The nanobody (VHH) covers a mostly helical surface on an M1 family aminopeptidase from Hymenobacter, where tyrosines and aliphatic side chains lie among acidic and basic ones. All structures and binding changes here are computed rather than measured, and reflect how a prediction model rates each variant's interface.

Target sequence, possibly a single domain of the enzyme: MTHKWWSSGSFNDYNDWLNEAFAVYSSLLYIRSAGDTATYNRVLAKHTAAAAGAPALIGFQKEKYDYPTYRRVVYSKGTVVLAALHQRLGNEKFLTLLAATAAQKTATTEAFLALVEQTTGAENRAWLLALLKH

Starting nanobody: QVQLQESGGGLVQAGGSLRLSCAVSGSIFSIDIIGWYRQAPGKQREFVASIISDGRTFYRDSVKGRFTISRDNAKNTVYLQMNSLKPEDTAVYYCNAERILDPYGLDSEQYWGQGTQVTVSS

The two are predicted to dock like this:
């Protein structure tokens, strides 16, 4: 289901987080909307733990790491970033951003940052950029 | 239970080629990631290449362009074609398989082969 919406990013570099992390987080949002907040919290906590100490998402060079480390960055760290952005923006702005991201078939992290700026302002873009470089 | 059997190792001159095979017992469709690691004497085991179930491939920088990983689902086998071999490629090569156990990709089971020796002479 969510992979049908999230397949516009490159599968061969860190822009794959636009596919994989977006799919994971969208699935978590669906689970929470269905009333299963406990599963949402548990899975997010596991991704947070997996992301701890992982390389920065922007500039991640998959050829320097194995696939499990790629997964910690592209799936787990990306999910944690989306959760943090959601908390920062609030539900209405975040869901609007998510819908716009899918509708534009956003394919690069730079294009996503530009969309965040266009829809939520430069201060949110700058905050998100700093987080993606961390 | 998944078992992995490597083959195709041997002695080769620098600049030469070898093709490693990893035969998977049971169904390769139950495996999400299959790849190769290598370990030279006195060094830590290092990643070489992997292929995931959707066909995407991953390569260590030092082998990209020289090595090609592929899978043959009908034969339950993964291959590592190694071209332009260098003395620094000398190592025991291990097949590794990973099965993802949860829908969020957070828990997995790993399997290792016994290894096959690759020796590249100058």
């Amino acid at each position: 289901m969510t992979h049908k919406w999230w397949s516009s990013g490159s599968f061969n570099d860190y822009n794959d987080w636009l596919n994989e992390a977006f799919a994971v987080y969208s699935s978590l949002l669906y689970i929470r909307s269905a009333g299963d907040t406990a599963t949402y919290n548990r899975v997010l906590a596991k991704h947070t733990a997996a992301a701890a100490g992982a390389p920065a998402l922007i500039g991640f060079q998959k050829e320097k790491y194995d696939y499990p480390t790629y997964r910690r960055v592209v799936y787990s760290k990306g999910t944690v970033v989306l959760a943090a952005l959601h908390q920062r923006l609030g539900n209405e702005k975040f869901l609007t951003l998510l819908a716009a991201t899918a509708a534009q078939k956003t394919a690069t992290t730079e294009a996503f940052l530009a969309l965040v700026e266009q829809t939520t302002g430069a201060e949110n873009r700058a905050w998100l950029l700093a987080l993606l470089k961390h | 239970q998944v078992q992995l059997q490597e083959s195709g190792g041997g002695l080769v001159q620098a600049g030469g080629s070898l093709r490693l095979s990893c035969a998977v017992s049971g169904s390769i469709f139950s495996i999400d990631i299959i790849g190769w690691y290598r370990q030279a004497p006195g060094k830590q085991r290092e990643f070489v290449a992997s292929i995931i179930s959707d066909g995407r491939t991953f390569y260590r920088d030092s082998v990209k362009g020289r090595f090609t990983i592929s899978r043959d689902n009908a034969k339950n086998t993964v291959y590592l074609q190694m071209n332009s071999l260098k003395p620094e490629d000398t190592a025991v090569y291990y097949c590794n398989a990973e099965r993802i156990l949860d829908p969020y990709g957070l828990d997995s089971e790993q399997y290792w082969g016994q290894g096959t020796q690759v020796t590249v002479s100058s």

Numbering runs sequentially along each chain, without an antibody scheme. At the start, the binder's CDR1, CDR2 and neighboring framework gather around the target stretch from K62 to Y70, and CDR2 also reaches target F11, D16 and E20. CDR3 meets target I31, V43, K46, H47 and R71. Each variant is made from, and compared with, the parent sequence, meaning the best design up to that point. All substitutions are in the binder.

The CDR2 substitutions S50K and I52L together come out far behind in the prediction. In the parent sequence, S50 only grazes target Y67 and I52 rests against it, whereas the variant cannot be placed on the target with confidence. A long, charged lysine may crowd this spot, or leucine's different branching may fit poorly, but the two effects cannot be separated.

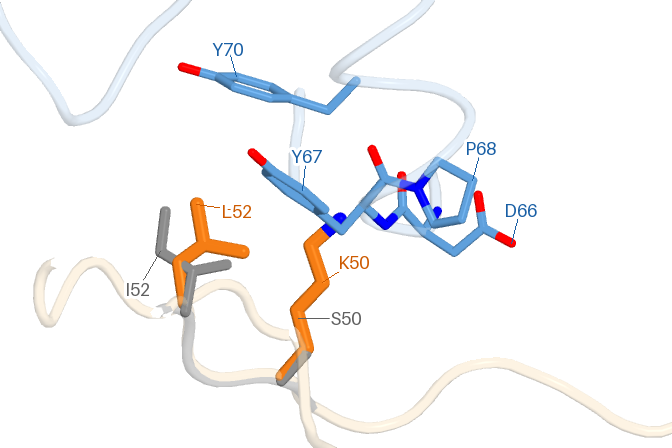
S50K and I52L laid onto the earlier design's pose, with old side chains in gray, new ones in orange, and target D66, Y67, P68 and Y70 in blue. Only one of the repeated predictions is pictured each time, with dashes for its possible hydrogen bonds; the description keeps to bonds found in a majority of the models.

With Y104W in CDR3, computed binding goes up. The tyrosine lies against target I31 and V43, and tryptophan keeps those contacts while adding a hydrogen bond to target S27. The indole probably suits this helical patch because it offers both a broad nonpolar face and an NH donor. Y104W joins the parent sequence.

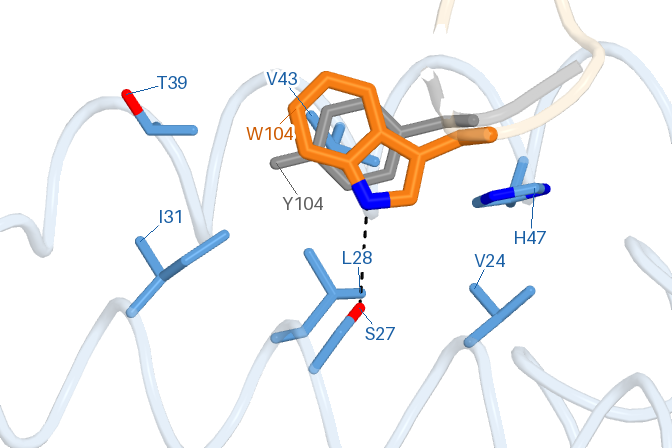
Y104W among target residues that include S27, I31 and V43.

Combining I52W and R56F in CDR2 is computed to be strongly unfavorable. Beforehand, I52 sits against target Y67, while R56 lies along target F11, hydrogen bonds to its backbone and forms a salt bridge with target D16. Afterward, no reliable binding mode emerges. Added bulk at 52, lost charge at 56, or both could be responsible.

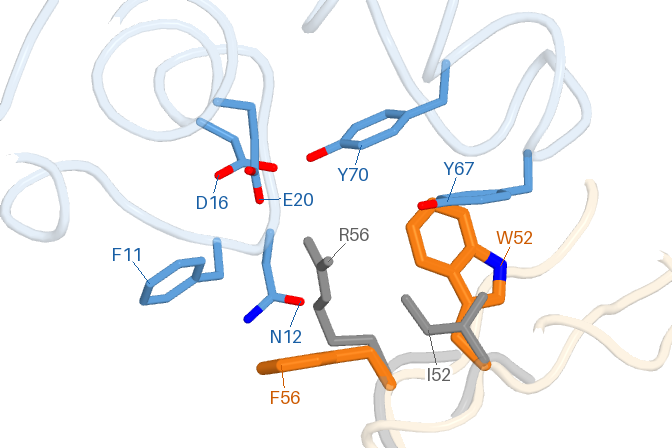
I52W and R56F superimposed on the earlier design's pose, with target residues including F11, D16, E20 and Y67.

R56W on its own is also far inferior by the score. The arginine's contacts with target F11 and D16 give way to an uncertain placement of the whole binder. Tryptophan cannot pair with an acidic residue as arginine does, and its rigid ring may be hard to accommodate here.

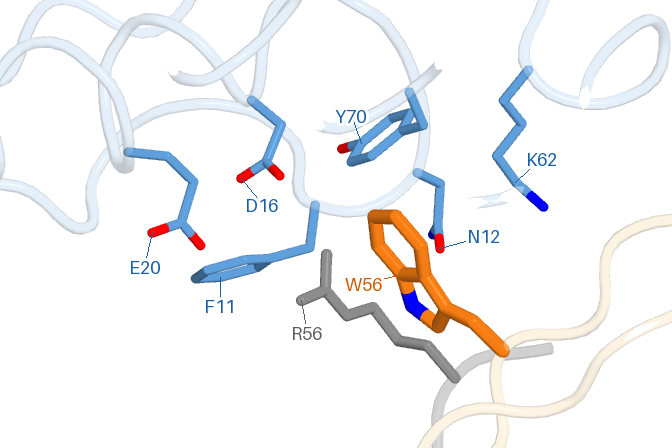
R56W with target F11, N12, D16, E20, K62 and Y70.

Removing that side chain through R56G lowers computed binding. Glycine makes no consistent contact with the target, and the neighboring binder T57 loses its backbone hydrogen bond to target K62. Since both a tiny and a bulky replacement fall short, arginine's own charge and hydrogen bonding appear to matter. The parent sequence keeps R56.

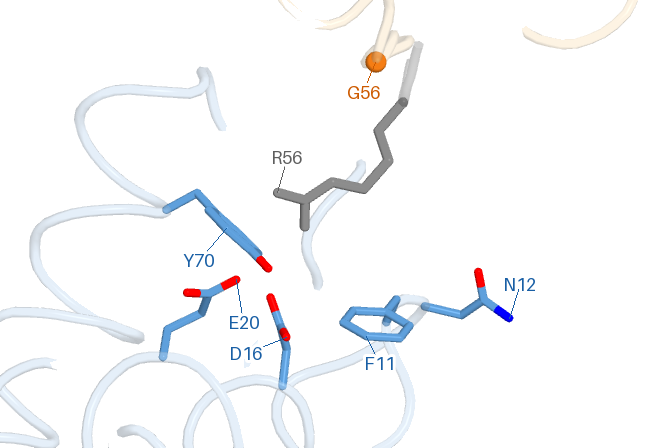
R56G with target F11, N12, D16, E20 and Y70.

A variant carrying I52Y in CDR2 and G105Q in CDR3 falls far behind in the prediction. The parent sequence has I52 against target Y67 and a hydrogen bond from the G105 backbone to target R71, but the variant finds no dependable position on the target. Both substitutions add volume at the interface, and neither can be blamed individually.

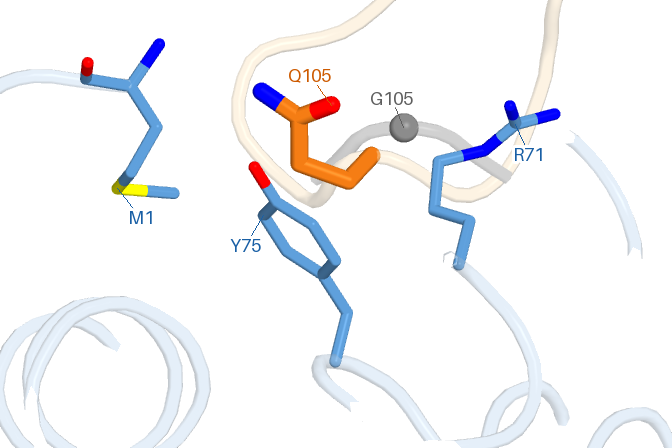
G105Q with target M1, R71 and Y75.

When I33N in CDR1 is paired with G105F in CDR3, computed binding rises sharply. Asparagine stays against target Y67, as isoleucine does. Phenylalanine trades glycine's backbone hydrogen bond to target R71 for packing against R71 and Y75. Elsewhere, binder R56 gains a hydrogen bond to target Y70 and binder I100 meets target R71, while binder D61 stops packing against target E63. The gain could come from the new aromatic contact or from a smaller, polar side chain at 33, and this variant alone cannot tell which. Both substitutions are carried forward.

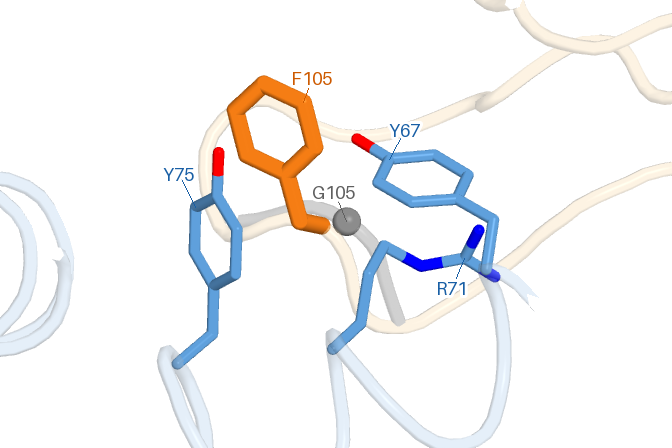
G105F beside target Y67, R71 and Y75.

I52V in CDR2 leaves computed binding essentially unchanged. Valine still reaches target Y67, although binder R56 loses its packing and hydrogen bond with target F11. Valine is one carbon smaller than isoleucine and shares its beta branching, which may be why it is tolerated. The parent sequence retains I52.

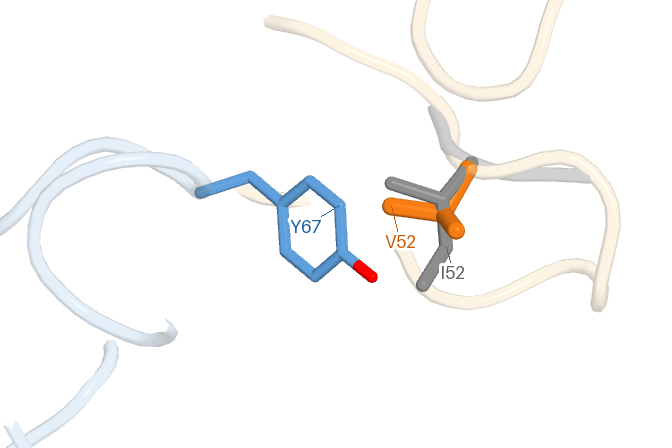
I52V next to target Y67.

F58Y, also in CDR2, is computed to be unfavorable. Either ring nestles among target K62, Y67 and Y70, but with tyrosine, binder R56 no longer lies against target F11. The added hydroxyl may be costly to bury without a hydrogen bond partner, though the ring's own contacts show no clear cause.

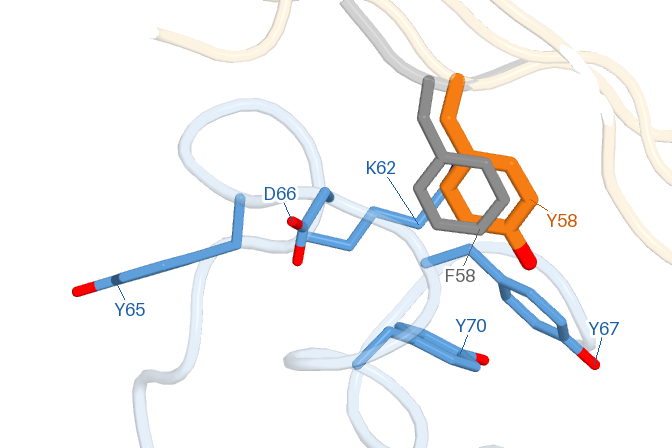
F58Y with target K62, Y65, D66, Y67 and Y70.

The neighboring CDR2 substitution T57I comes out about level with the parent sequence. Position 57 hydrogen bonds to target K62 through its backbone, which isoleucine does just as threonine does. Binder R56 picks up a salt bridge with target E20, without a clear predicted benefit, and the substitution is not kept.

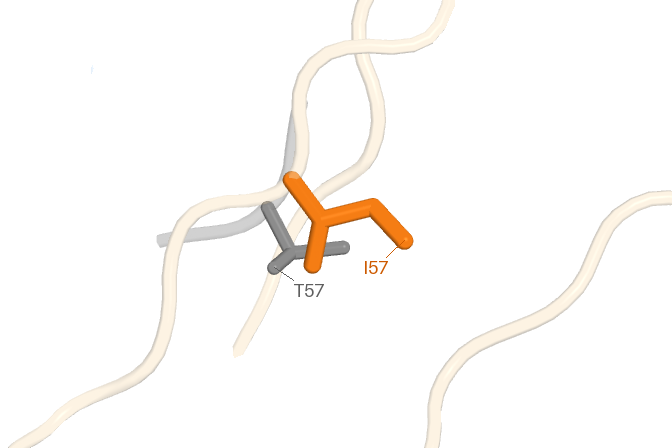
T57I, with no target residue near enough to be drawn.

Placing a positive charge there with T57R likewise makes little difference to the score. The backbone hydrogen bond to target K62 persists, and arginine finds no new partner. The side chain at 57 therefore seems to contribute little to the interface, and threonine stays.

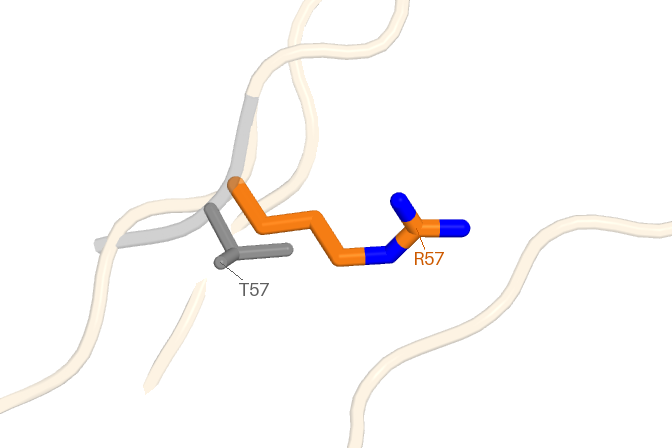
T57R, shown without target residues because none lies close enough.

Y59I, at the end of CDR2, comes out ahead in the prediction. Tyrosine only brushes target E63 and K64, and isoleucine only brushes E63, so direct contacts do not explain the gain. Farther away, binder framework residue Y37 comes to rest against target D66, and binder R56 gains a salt bridge with target E20 while losing its hydrogen bond to target Y70. A small shift in how the binder sits is a possible explanation. Y59I enters the parent sequence.

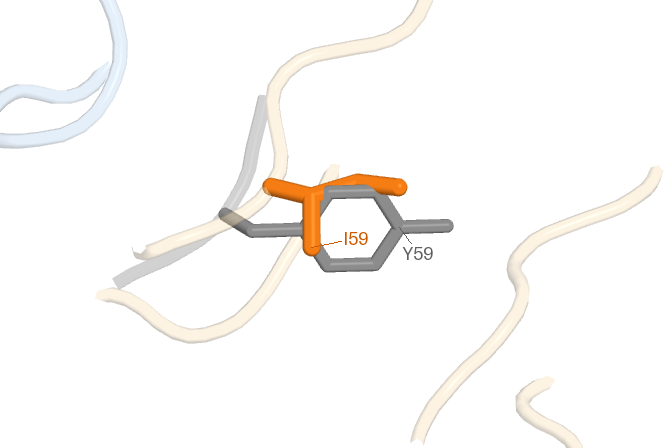
Y59I, with no target residue within drawing distance.

Reverting a CDR3 position with F105G has no clear effect on computed binding. The ring's packing against target R71 and Y75 is replaced by the earlier backbone hydrogen bond to R71, and binder L106 loses contact with target V43. This suggests that I33N supplies much of the gain from the I33N and G105F pair, although the comparison now includes Y59I. The parent sequence keeps F105.

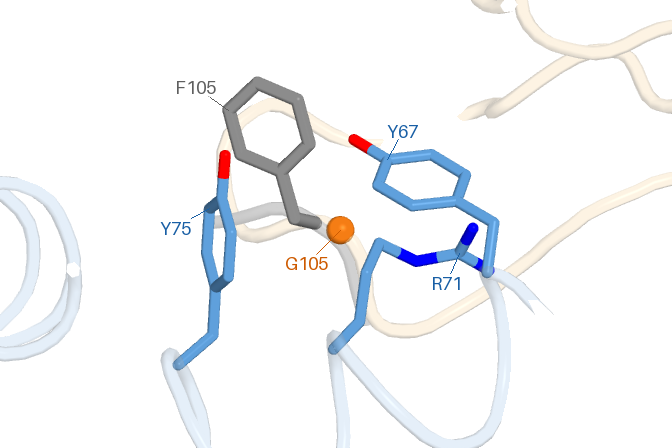
F105G beside target Y67, R71 and Y75.

With E98S in CDR3, computed binding drops steeply. Glutamate forms a salt bridge with target R71, whereas the short, neutral serine has no lasting contact with the target. Binder I100 and F105 also come away from R71, and binder W104 from target V24. The salt bridge may thus help hold R71 and CDR3 in an arrangement that supports the surrounding packing.

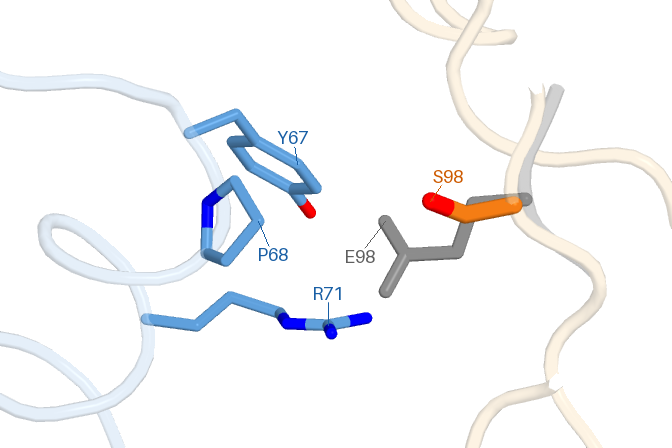
E98S with target Y67, P68 and R71.

E98M is inferior by the score as well. Methionine leans on target Y67 in place of the salt bridge to R71. Binder W104 exchanges its hydrogen bond to target S27 for simple packing and loses target L28, and binder R56 loses its salt bridge with target E20. Nonpolar contact at 98 apparently makes up for only part of what the charge provides.

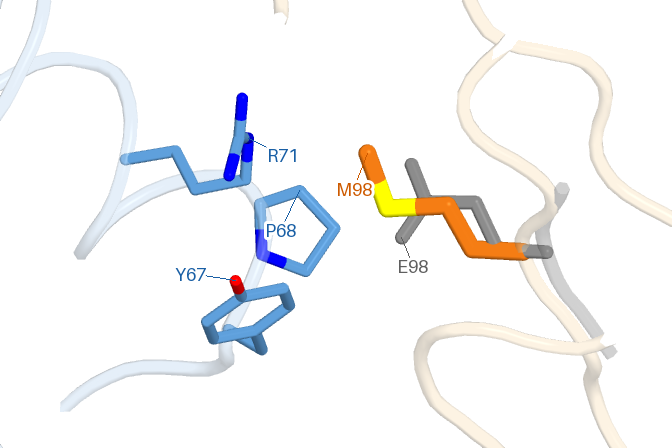
E98M with target Y67, P68 and R71.

T57V in CDR2 together with E98Y in CDR3 is computed to be highly unfavorable. Valine preserves the backbone hydrogen bond to target K62, and tyrosine spreads over target Y67, P68 and R71 without a salt bridge. Binder D61 loses its backbone hydrogen bond with target E63 and presses close to that like-charged residue. Binder R56 parts from target E20, and binder W104 gains packing with target S27 but loses V24. Given the tolerance at 57 and the other losses at 98, E98Y is the likelier cause, though it is not tested alone. E98 remains in the parent sequence.

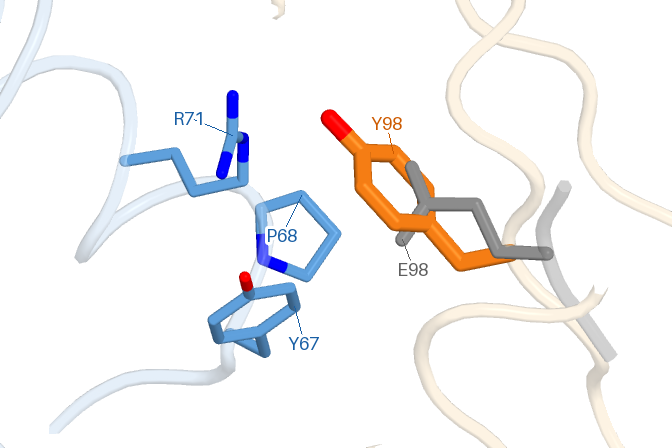
E98Y with target Y67, P68 and R71.

D107N in CDR3 roughly ties with the parent sequence in the prediction and is not adopted. Aspartate forms a salt bridge with target K46, which the neutral asparagine hardly reaches. This ion pair seems to add little, perhaps because water competes well for both charges.

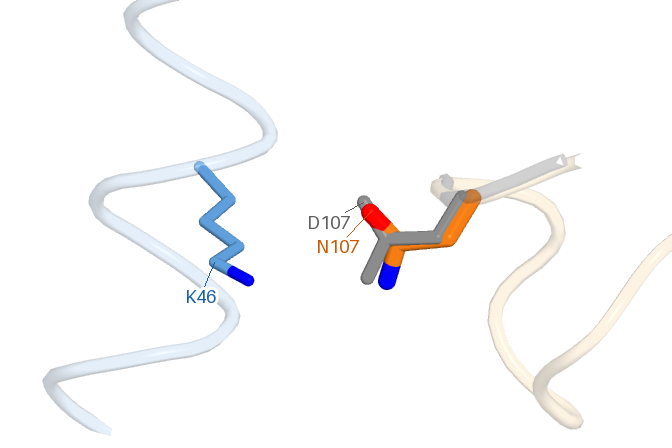
D107N next to target K46.

I52F in CDR2 comes out far behind in the prediction. Phenylalanine still contacts target Y67, and binder W104 and F105 even gain backbone hydrogen bonds to target H47 and R71, respectively, so the contacts do not account for the loss. A need for a compact, beta-branched residue at 52 would fit this result, the tolerance of valine, and the poor showing of the pairs containing leucine, tryptophan or tyrosine.

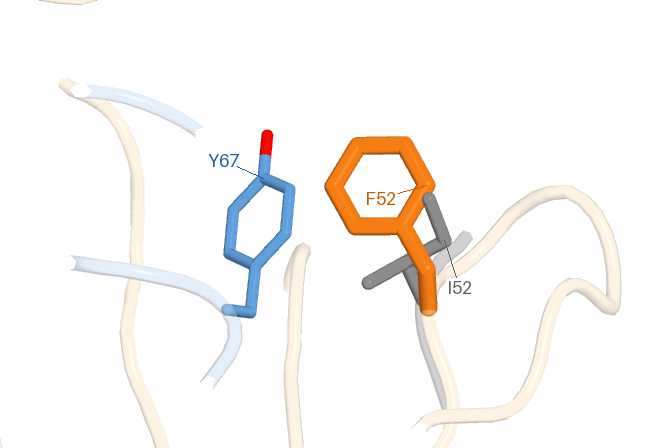
I52F next to target Y67.

The best design overall carries I33N, Y59I, Y104W and G105F. Its computed binding is far above that of the starting nanobody, and its interface is predicted with confidence.

Final sequence: QVQLQESGGGLVQAGGSLRLSCAVSGSIFSIDNIGWYRQAPGKQREFVASIISDGRTFIRDSVKGRFTISRDNAKNTVYLQMNSLKPEDTAVYYCNAERILDPWFLDSEQYWGQGTQVTVSS

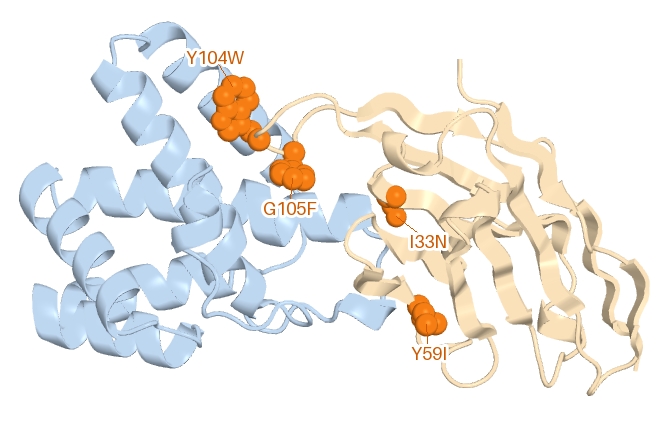
The whole final complex, with the target in pale blue, the binder in pale orange, and side chains that differ from the start as orange spheres.

The predictions favor a binder with two charged anchors. Arginine at 56 lies along target F11 and pairs with target D16 and E20, while glutamate at 98 pairs with target R71. Every variant that replaces either one loses computed binding, whether the new residue is small or large. Salt bridges are not all equal, however, since the one from binder D107 to target K46 can go at little predicted cost.

Around target Y67, the predictions favor isoleucine or valine at binder position 52, phenylalanine over tyrosine at 58, and probably asparagine over isoleucine at 33. Extra bulk is rewarded at 104, where tryptophan covers target V24, L28, I31, T39 and V43 and hydrogen bonds to S27. Isoleucine is preferred to tyrosine at 59, apparently for indirect reasons. Position 57 binds through its backbone and accepts threonine, isoleucine or arginine, and 105 does about equally well with phenylalanine or glycine. The main things to avoid are an aromatic ring at 52, a ring hydroxyl at 58, and trading the charge at 56 or 98 for a neutral side chain, even one that touches more of the target.